User: The target is Rof, a transcriptional antiterminator from Gammaproteobacteria: MTDYTPIDCGLHSEYELAIMHGDMLRLEWHDESCQPHIEPVKPLDLQAHNSEEFLLVETREGEKLQIRLDRIVHKETI
The starting antibody Fv, heavy chain (HC) and light chain (LC), is: VH: QVQLLQSGAELVRPGSSVKISCKASGYDFTSYAIHWVKQRPGQGLEWIGQINPGKGDTHYNGNFRDKATLTADKSSSTAYMHLSSLTSEDSAVYFCARPEPGYIYFLYWGQGTLVTVSA VL: DIQMTQSPASLSVSVGETVTITCRASENIYGFLIWYQQKQGKSPQLLVYAASNLADGVPSRFSGSGSGTQYSLKINSLQSEDFGSYYCQHTVQLPDTFGAGTKLEIK

Folding the sequences together gives this model.
Amino acid sequence: MTDYTPIDCGLHSEYELAIMHGDMLRLEWHDESCQPHIEPVKPLDLQAHNSEEFLLVETREGEKLQIRLDRIVHKETI
Amino acid sequence: QVQLLQSGAELVRPGSSVKISCKASGYDFTSYAIHWVKQRPGQGLEWIGQINPGKGDTHYNGNFRDKATLTADKSSSTAYMHLSSLTSEDSAVYFCARPEPGYIYFLYWGQGTLVTVSA
Amino acid sequence: DIQMTQSPASLSVSVGETVTITCRASENIYGFLIWYQQKQGKSPQLLVYAASNLADGVPSRFSGSGSGTQYSLKINSLQSEDFGSYYCQHTVQLPDTFGAGTKLEIK
């Protein structure tokens, strides 16, 4: 587990817009075990917990995940 | 270890129906979708549809909406595909497959079920 | 629905040759492109995911590339065990359609 690094404000705003518009994202992130994930996801919300920020997403299979923002390595609006 | 074991070959007459099973083992059946794929002899793969065994939600290729019905039985960890109003066009090998979380590709495939529709 | 156009439909080639198979999507699939190999009488097996990532155990003579709507699979120095059929598939959104396949045969 690595210390949290806040993301840039501009990037944070991009997630807010994606949530508001109901966009789908090509999202690449690394989980807590440093395993890479590449999935199309629907961002649902931005959440804060213990001074860390998370993107709540829904996968194609309907699974809801919380992804810590600094673990996201790439996003692209589909 | 993850395994998808399909029911055996079927020889059926036109106009009838058939139900193919896909028994999953080695993982939490309700956590992953089961996809179904058709392969006619000497031809390519055609995606039929998927079912989410946890919620029962389904999604179908439009070409199969009136042909295939997908169901799942959580207690037996078995997915089913029912094919109706069979014609010679339905003669094929049918596969079930499970995606890998994180990457959305079919890592695990059943061995295939041959359906032969013959008068 | 996103249509996948795969070419060529078949190839007759010799061991040691280099082969390129292409797959074109009717719209952007954002690199969600999968390649499978299928031996006769067997289930498909994963070769490449996310356009360019080799699955575990796949020899380095295989490589995937592409972006947007155009993708390719290259096999350098073809081996006898590489003969069979190859399929692309997109997984960006349902339905997850396949290309029509490429049958790779010994010349």
Where do they meet?

Reply: At target strand residues R26, P36 to P40 and E76, and loop residues R60, E61 and I78. Numbering is sequential along each chain, and residues without HC or LC are the target's. All structures and binding effects here come from computation, not measurement.

User: Does swapping LC Q to K at position 93 and L to F at position 94 hurt binding?

Reply: No, it is predicted to help, and this design becomes the incumbent. LC position 93 only grazes R60 either way, but LC F94 packs against it, as leucine hardly does. Aromatic rings suit arginine's flat, charged end, though neither swap is isolated. HC K55 gains a hydrogen bond to G62's backbone, while LC T91 loses its backbone bond to R60.

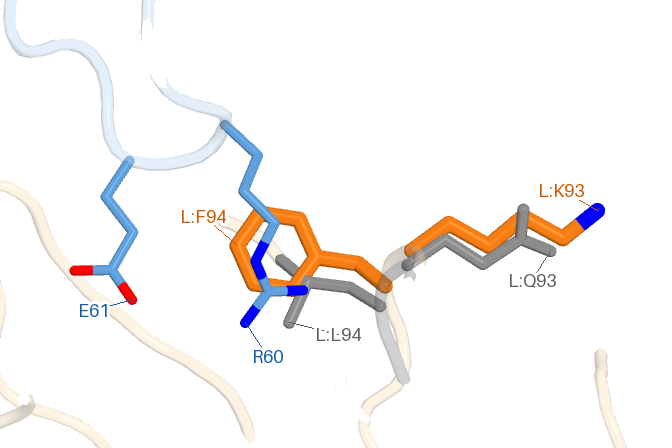
LC Q to K at position 93 and L to F at position 94, with old side chains gray, new ones orange, and target R60 and E61 blue. In every panel, a dashed line is a polar contact in that particular model; a bond that most other predictions lack is treated as absent in the text.

User: Are HC N to D at position 52 and G to R at position 102 a gain or a loss?

Reply: Seemingly a wash in the prediction, so the incumbent stays. HC D52 lacks asparagine's hydrogen bond to E61's backbone. HC R102 keeps the backbone pairing with I38 and trades a bond to E39 for contacts with Q35 and H37. These may cancel out.

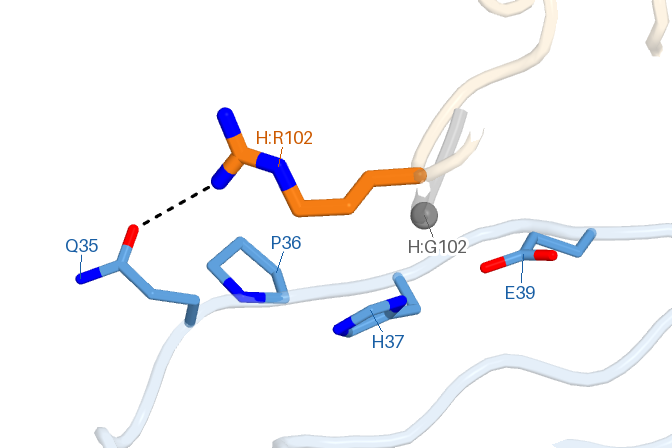
HC G to R at position 102, with target Q35, P36, H37 and E39.

User: Is binding preserved with HC K to S at position 55 and LC F to T at position 94?

Reply: No, predicted binding is reduced. Short, neutral serine loses HC K55's salt bridge to E58 and its bond to G62, and threonine only brushes R60. New hydrogen bonds to R60 from HC Q50 and LC T91 apparently don't compensate.

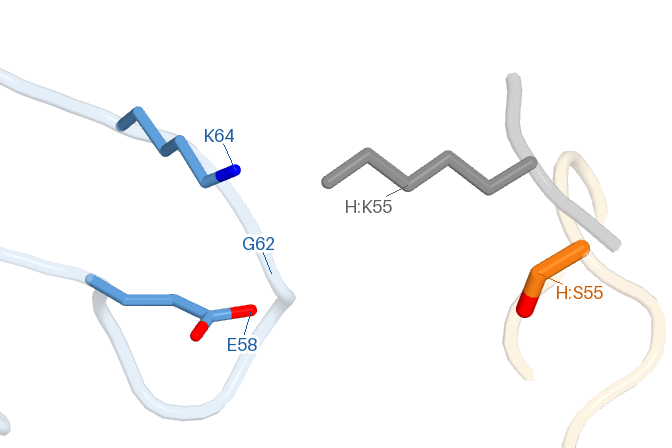
HC K to S at position 55, with target E58, G62 and K64.

User: What's the likely effect of LC Y to E at position 30 and F to H at position 32?

Reply: A large predicted loss, with no reliable pose. In the incumbent, LC Y30 rests on E76 and I78, and LC F32 on R26, I38, E39 and P40. Glutamate may repel E76, and histidine may be too polar for the latter patch.

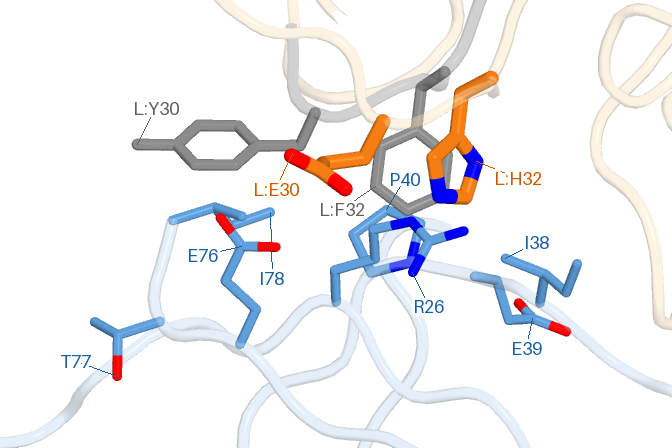
LC Y to E at position 30 and F to H at position 32, with target R26, I38 to P40, E76 and I78.

User: Would HC H to N at position 35 and LC F to D at position 94 make binding worse or better?

Reply: Far worse, as modelled, and the pose becomes uncertain. The swaps remove the histidine that hydrogen-bonds to E61 and the ring on R60. Aspartate might attract R60, but it has little packing surface and adds negative charge near E61.

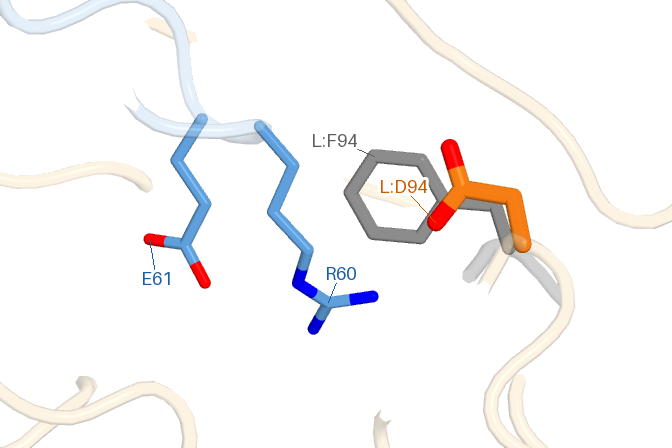
LC F to D at position 94, laid onto the incumbent's pose, with target R60 and E61.

User: Do HC P to L at position 99 and LC Y to H at position 30 hurt?

Reply: No, predicted binding improves, and both enter the incumbent. Leucine packs against E61, which proline scarcely reaches. Histidine keeps tyrosine's packing and backbone bond to R26, and its ring adds a hydrogen bond to E76. Either swap could be responsible. LC T91 regains its R60 bond, while HC H35 loses its bond to E61 and HC Y103 its bond to P36.

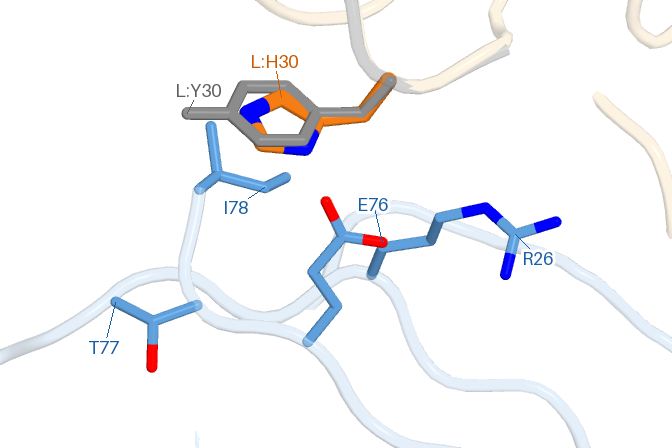
LC Y to H at position 30, with target R26, E76 and I78.

User: Gain or loss for HC I to S at position 104 with LC D to S at position 96?

Reply: Seemingly a heavy loss, with no trustworthy pose predicted. HC I104 packs on E39, and LC D96 forms a salt bridge with R60. Serine supplies neither the bulk nor the charge.

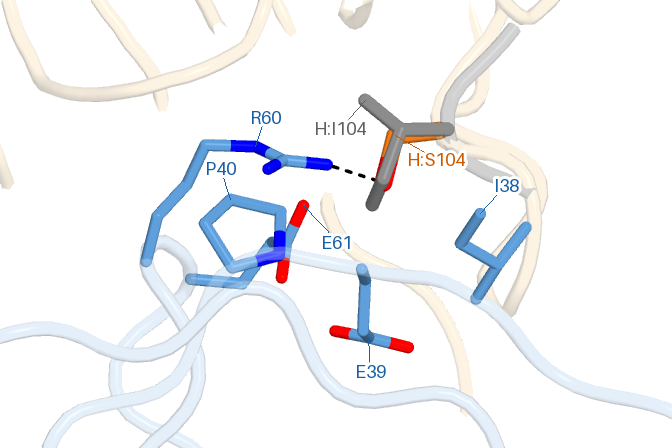
HC I to S at position 104, with target I38 to P40, R60 and E61.

User: Is binding preserved on reverting LC H to Y at position 30 and F to L at position 94?

Reply: No, it is predicted to drop. The E76 hydrogen bond disappears, and leucine again only skims R60, although HC I104 now packs there. This suggests that at least one of LC H30 and LC F94 matters.

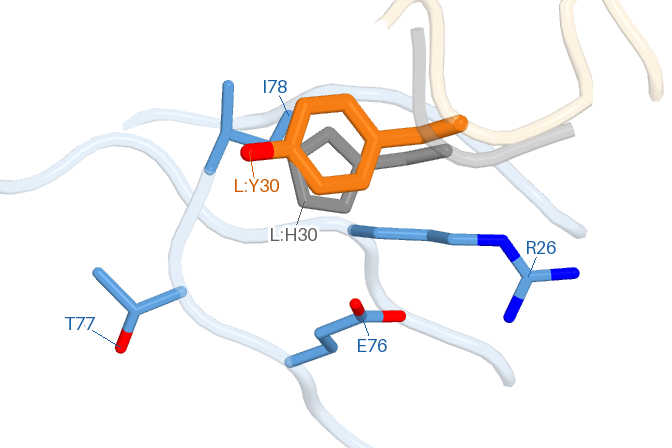
LC H to Y at position 30, with target R26, E76 and I78.

User: What's likely with HC G to M at position 102 and Y to I at position 103?

Reply: A loss in computed binding. Both new side chains pack on H37, and the backbone pairing with I38 survives. However, the bond to E39 goes, as does HC Y103's packing on I38. A flat ring may cover P36 and I38 better than branched isoleucine.

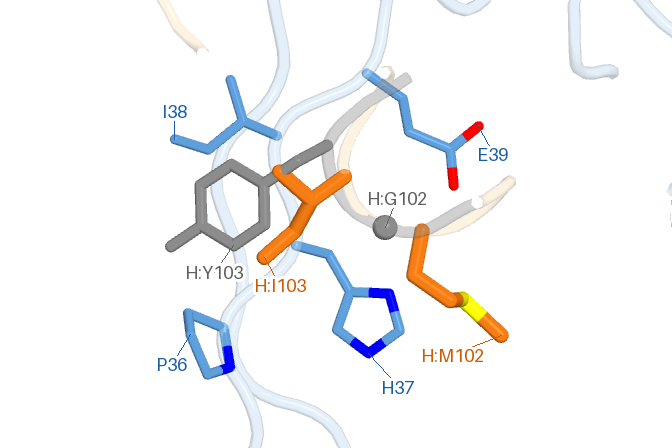
HC G to M at position 102 and Y to I at position 103, with target P36 to E39.

User: Worse or better with HC L to Y at position 99 and LC F to W at position 32?

Reply: Much worse in the prediction, with no dependable pose. Both swaps enlarge side chains that already pack on the target, HC L99 on E61 and LC F32 between R26 and P40, so crowding is plausible.

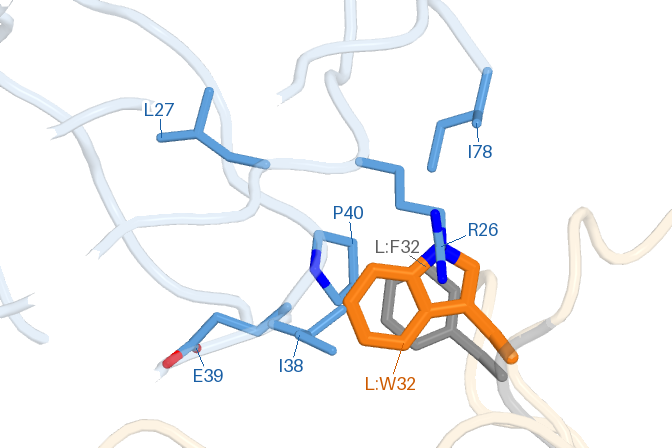
LC F to W at position 32, with target R26, I38 to P40 and I78.

User: Do HC P to D at position 101 and LC T to Q at position 91 hurt?

Reply: Yes, predicted binding suffers badly, despite new hydrogen bonds from LC Q91 to R60 and from HC A33 and HC H35 to E61. HC D101 only grazes H37, while HC G102 loses its E39 bond and HC Y103 slips off I38. Proline may have been holding this loop in shape.

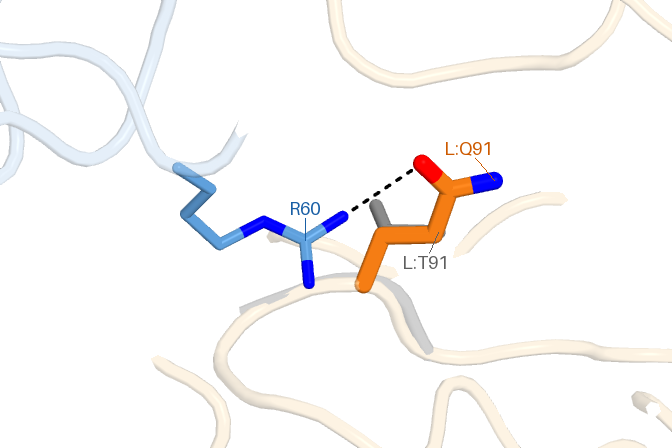
LC T to Q at position 91, with target R60.

User: Are LC N to G at position 28 and F to M at position 32 a gain or a loss?

Reply: Seemingly a large loss, as computed. Glycine gives up only a faint touch on E76. Methionine keeps R26 and P40 and reaches I78, but leaves I38 and E39. A flexible chain may fill this patch less well than a ring.

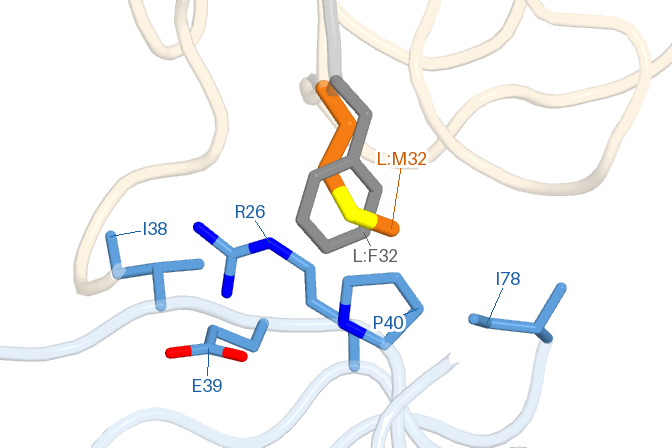
LC F to M at position 32, with target R26, I38 to P40 and I78.

User: Is binding preserved with HC H to A at position 35 and LC F to Y at position 32?

Reply: No, it is predicted to fall sharply. Alanine loses just a light contact with R60, while tyrosine keeps phenylalanine's packing and adds a hydrogen bond to E39's backbone. The contacts don't explain this result.

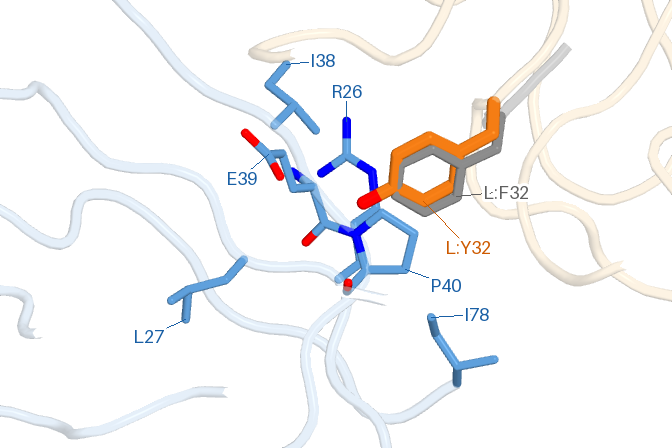
LC F to Y at position 32, with target R26, I38 to P40 and I78.

User: What's the likely effect of HC Y to F at position 103 and LC N to R at position 53?

Reply: A predicted gain, making this the incumbent. Phenylalanine packs on P36 and I38 as tyrosine does, shedding a hydroxyl that this nonpolar patch may not need. LC R53 newly brushes the same residues, and LC H30 adds packing on R26. Neither swap can claim sole credit.

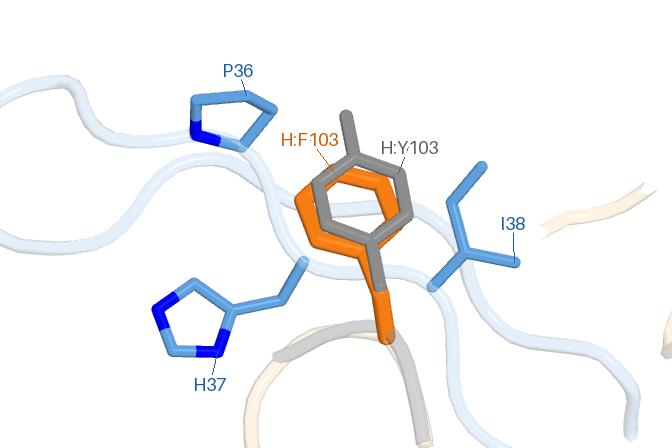
HC Y to F at position 103, with target P36, H37 and I38.

User: Would HC F to D at position 103 and LC F to Q at position 94 be worse or better?

Reply: Far worse, by prediction. Aspartate abandons P36 and I38, glutamine hardly meets R60, and HC G102 loses its backbone bonds to I38 and E39. Small, charged aspartate probably suits the nonpolar patch poorly, and may unsettle the neighbouring backbone.

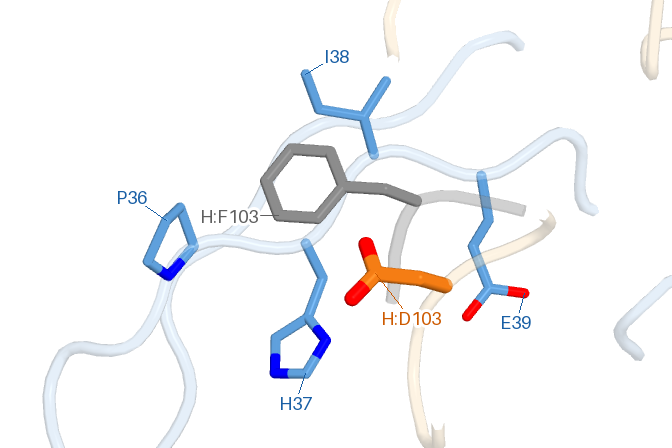
HC F to D at position 103, with target P36 to E39.

User: Do LC H to N at position 30 and F to Y at position 32 hurt?

Reply: Yes, severely in the prediction, and no credible pose emerges. Asparagine can hydrogen-bond but lacks the ring that lies against R26, E76 and I78. Tyrosine at LC position 32 again accompanies a large loss, though never on its own.

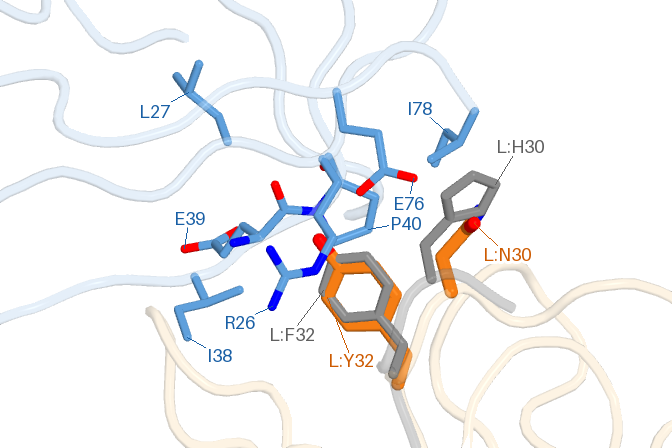
LC H to N at position 30 and F to Y at position 32, with target R26, I38 to P40, E76 and I78.

User: Which design comes out best?

Reply: The incumbent with HC L99 and F103, and LC H30, R53, K93 and F94. It has a confidently modelled interface and is predicted to bind far better than the start.
Its sequence is: VH: QVQLLQSGAELVRPGSSVKISCKASGYDFTSYAIHWVKQRPGQGLEWIGQINPGKGDTHYNGNFRDKATLTADKSSSTAYMHLSSLTSEDSAVYFCARLEPGFIYFLYWGQGTLVTVSA VL: DIQMTQSPASLSVSVGETVTITCRASENIHGFLIWYQQKQGKSPQLLVYAASRLADGVPSRFSGSGSGTQYSLKINSLQSEDFGSYYCQHTVKFPDTFGAGTKLEIK

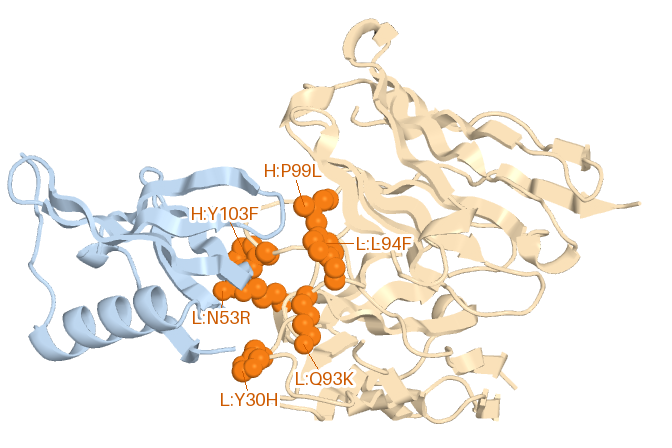
The final complex, target pale blue and binder pale orange, with side chains that differ from the start as orange spheres.

User: So what does this target want from a binder?

Reply: The predictions favor rings on its packing surfaces: phenylalanine at LC 32 between R26 and P40, at HC 103 on P36 and I38, and at LC 94 on R60, plus histidine at LC 30 to hydrogen-bond with E76. They also favor aliphatic side chains at HC 99 against E61 and HC 104 against E39, aspartate at LC 96 for R60, lysine at HC 55 near G62, and a backbone at HC 102 that pairs with I38.

The swaps all come in pairs, so individual roles are inferred. Still, the predictions argue against replacing LC F32 even with close relatives, putting small polar or acidic residues at the packing positions, or adding hydrogen bonds at the cost of the fit along P36 to P40.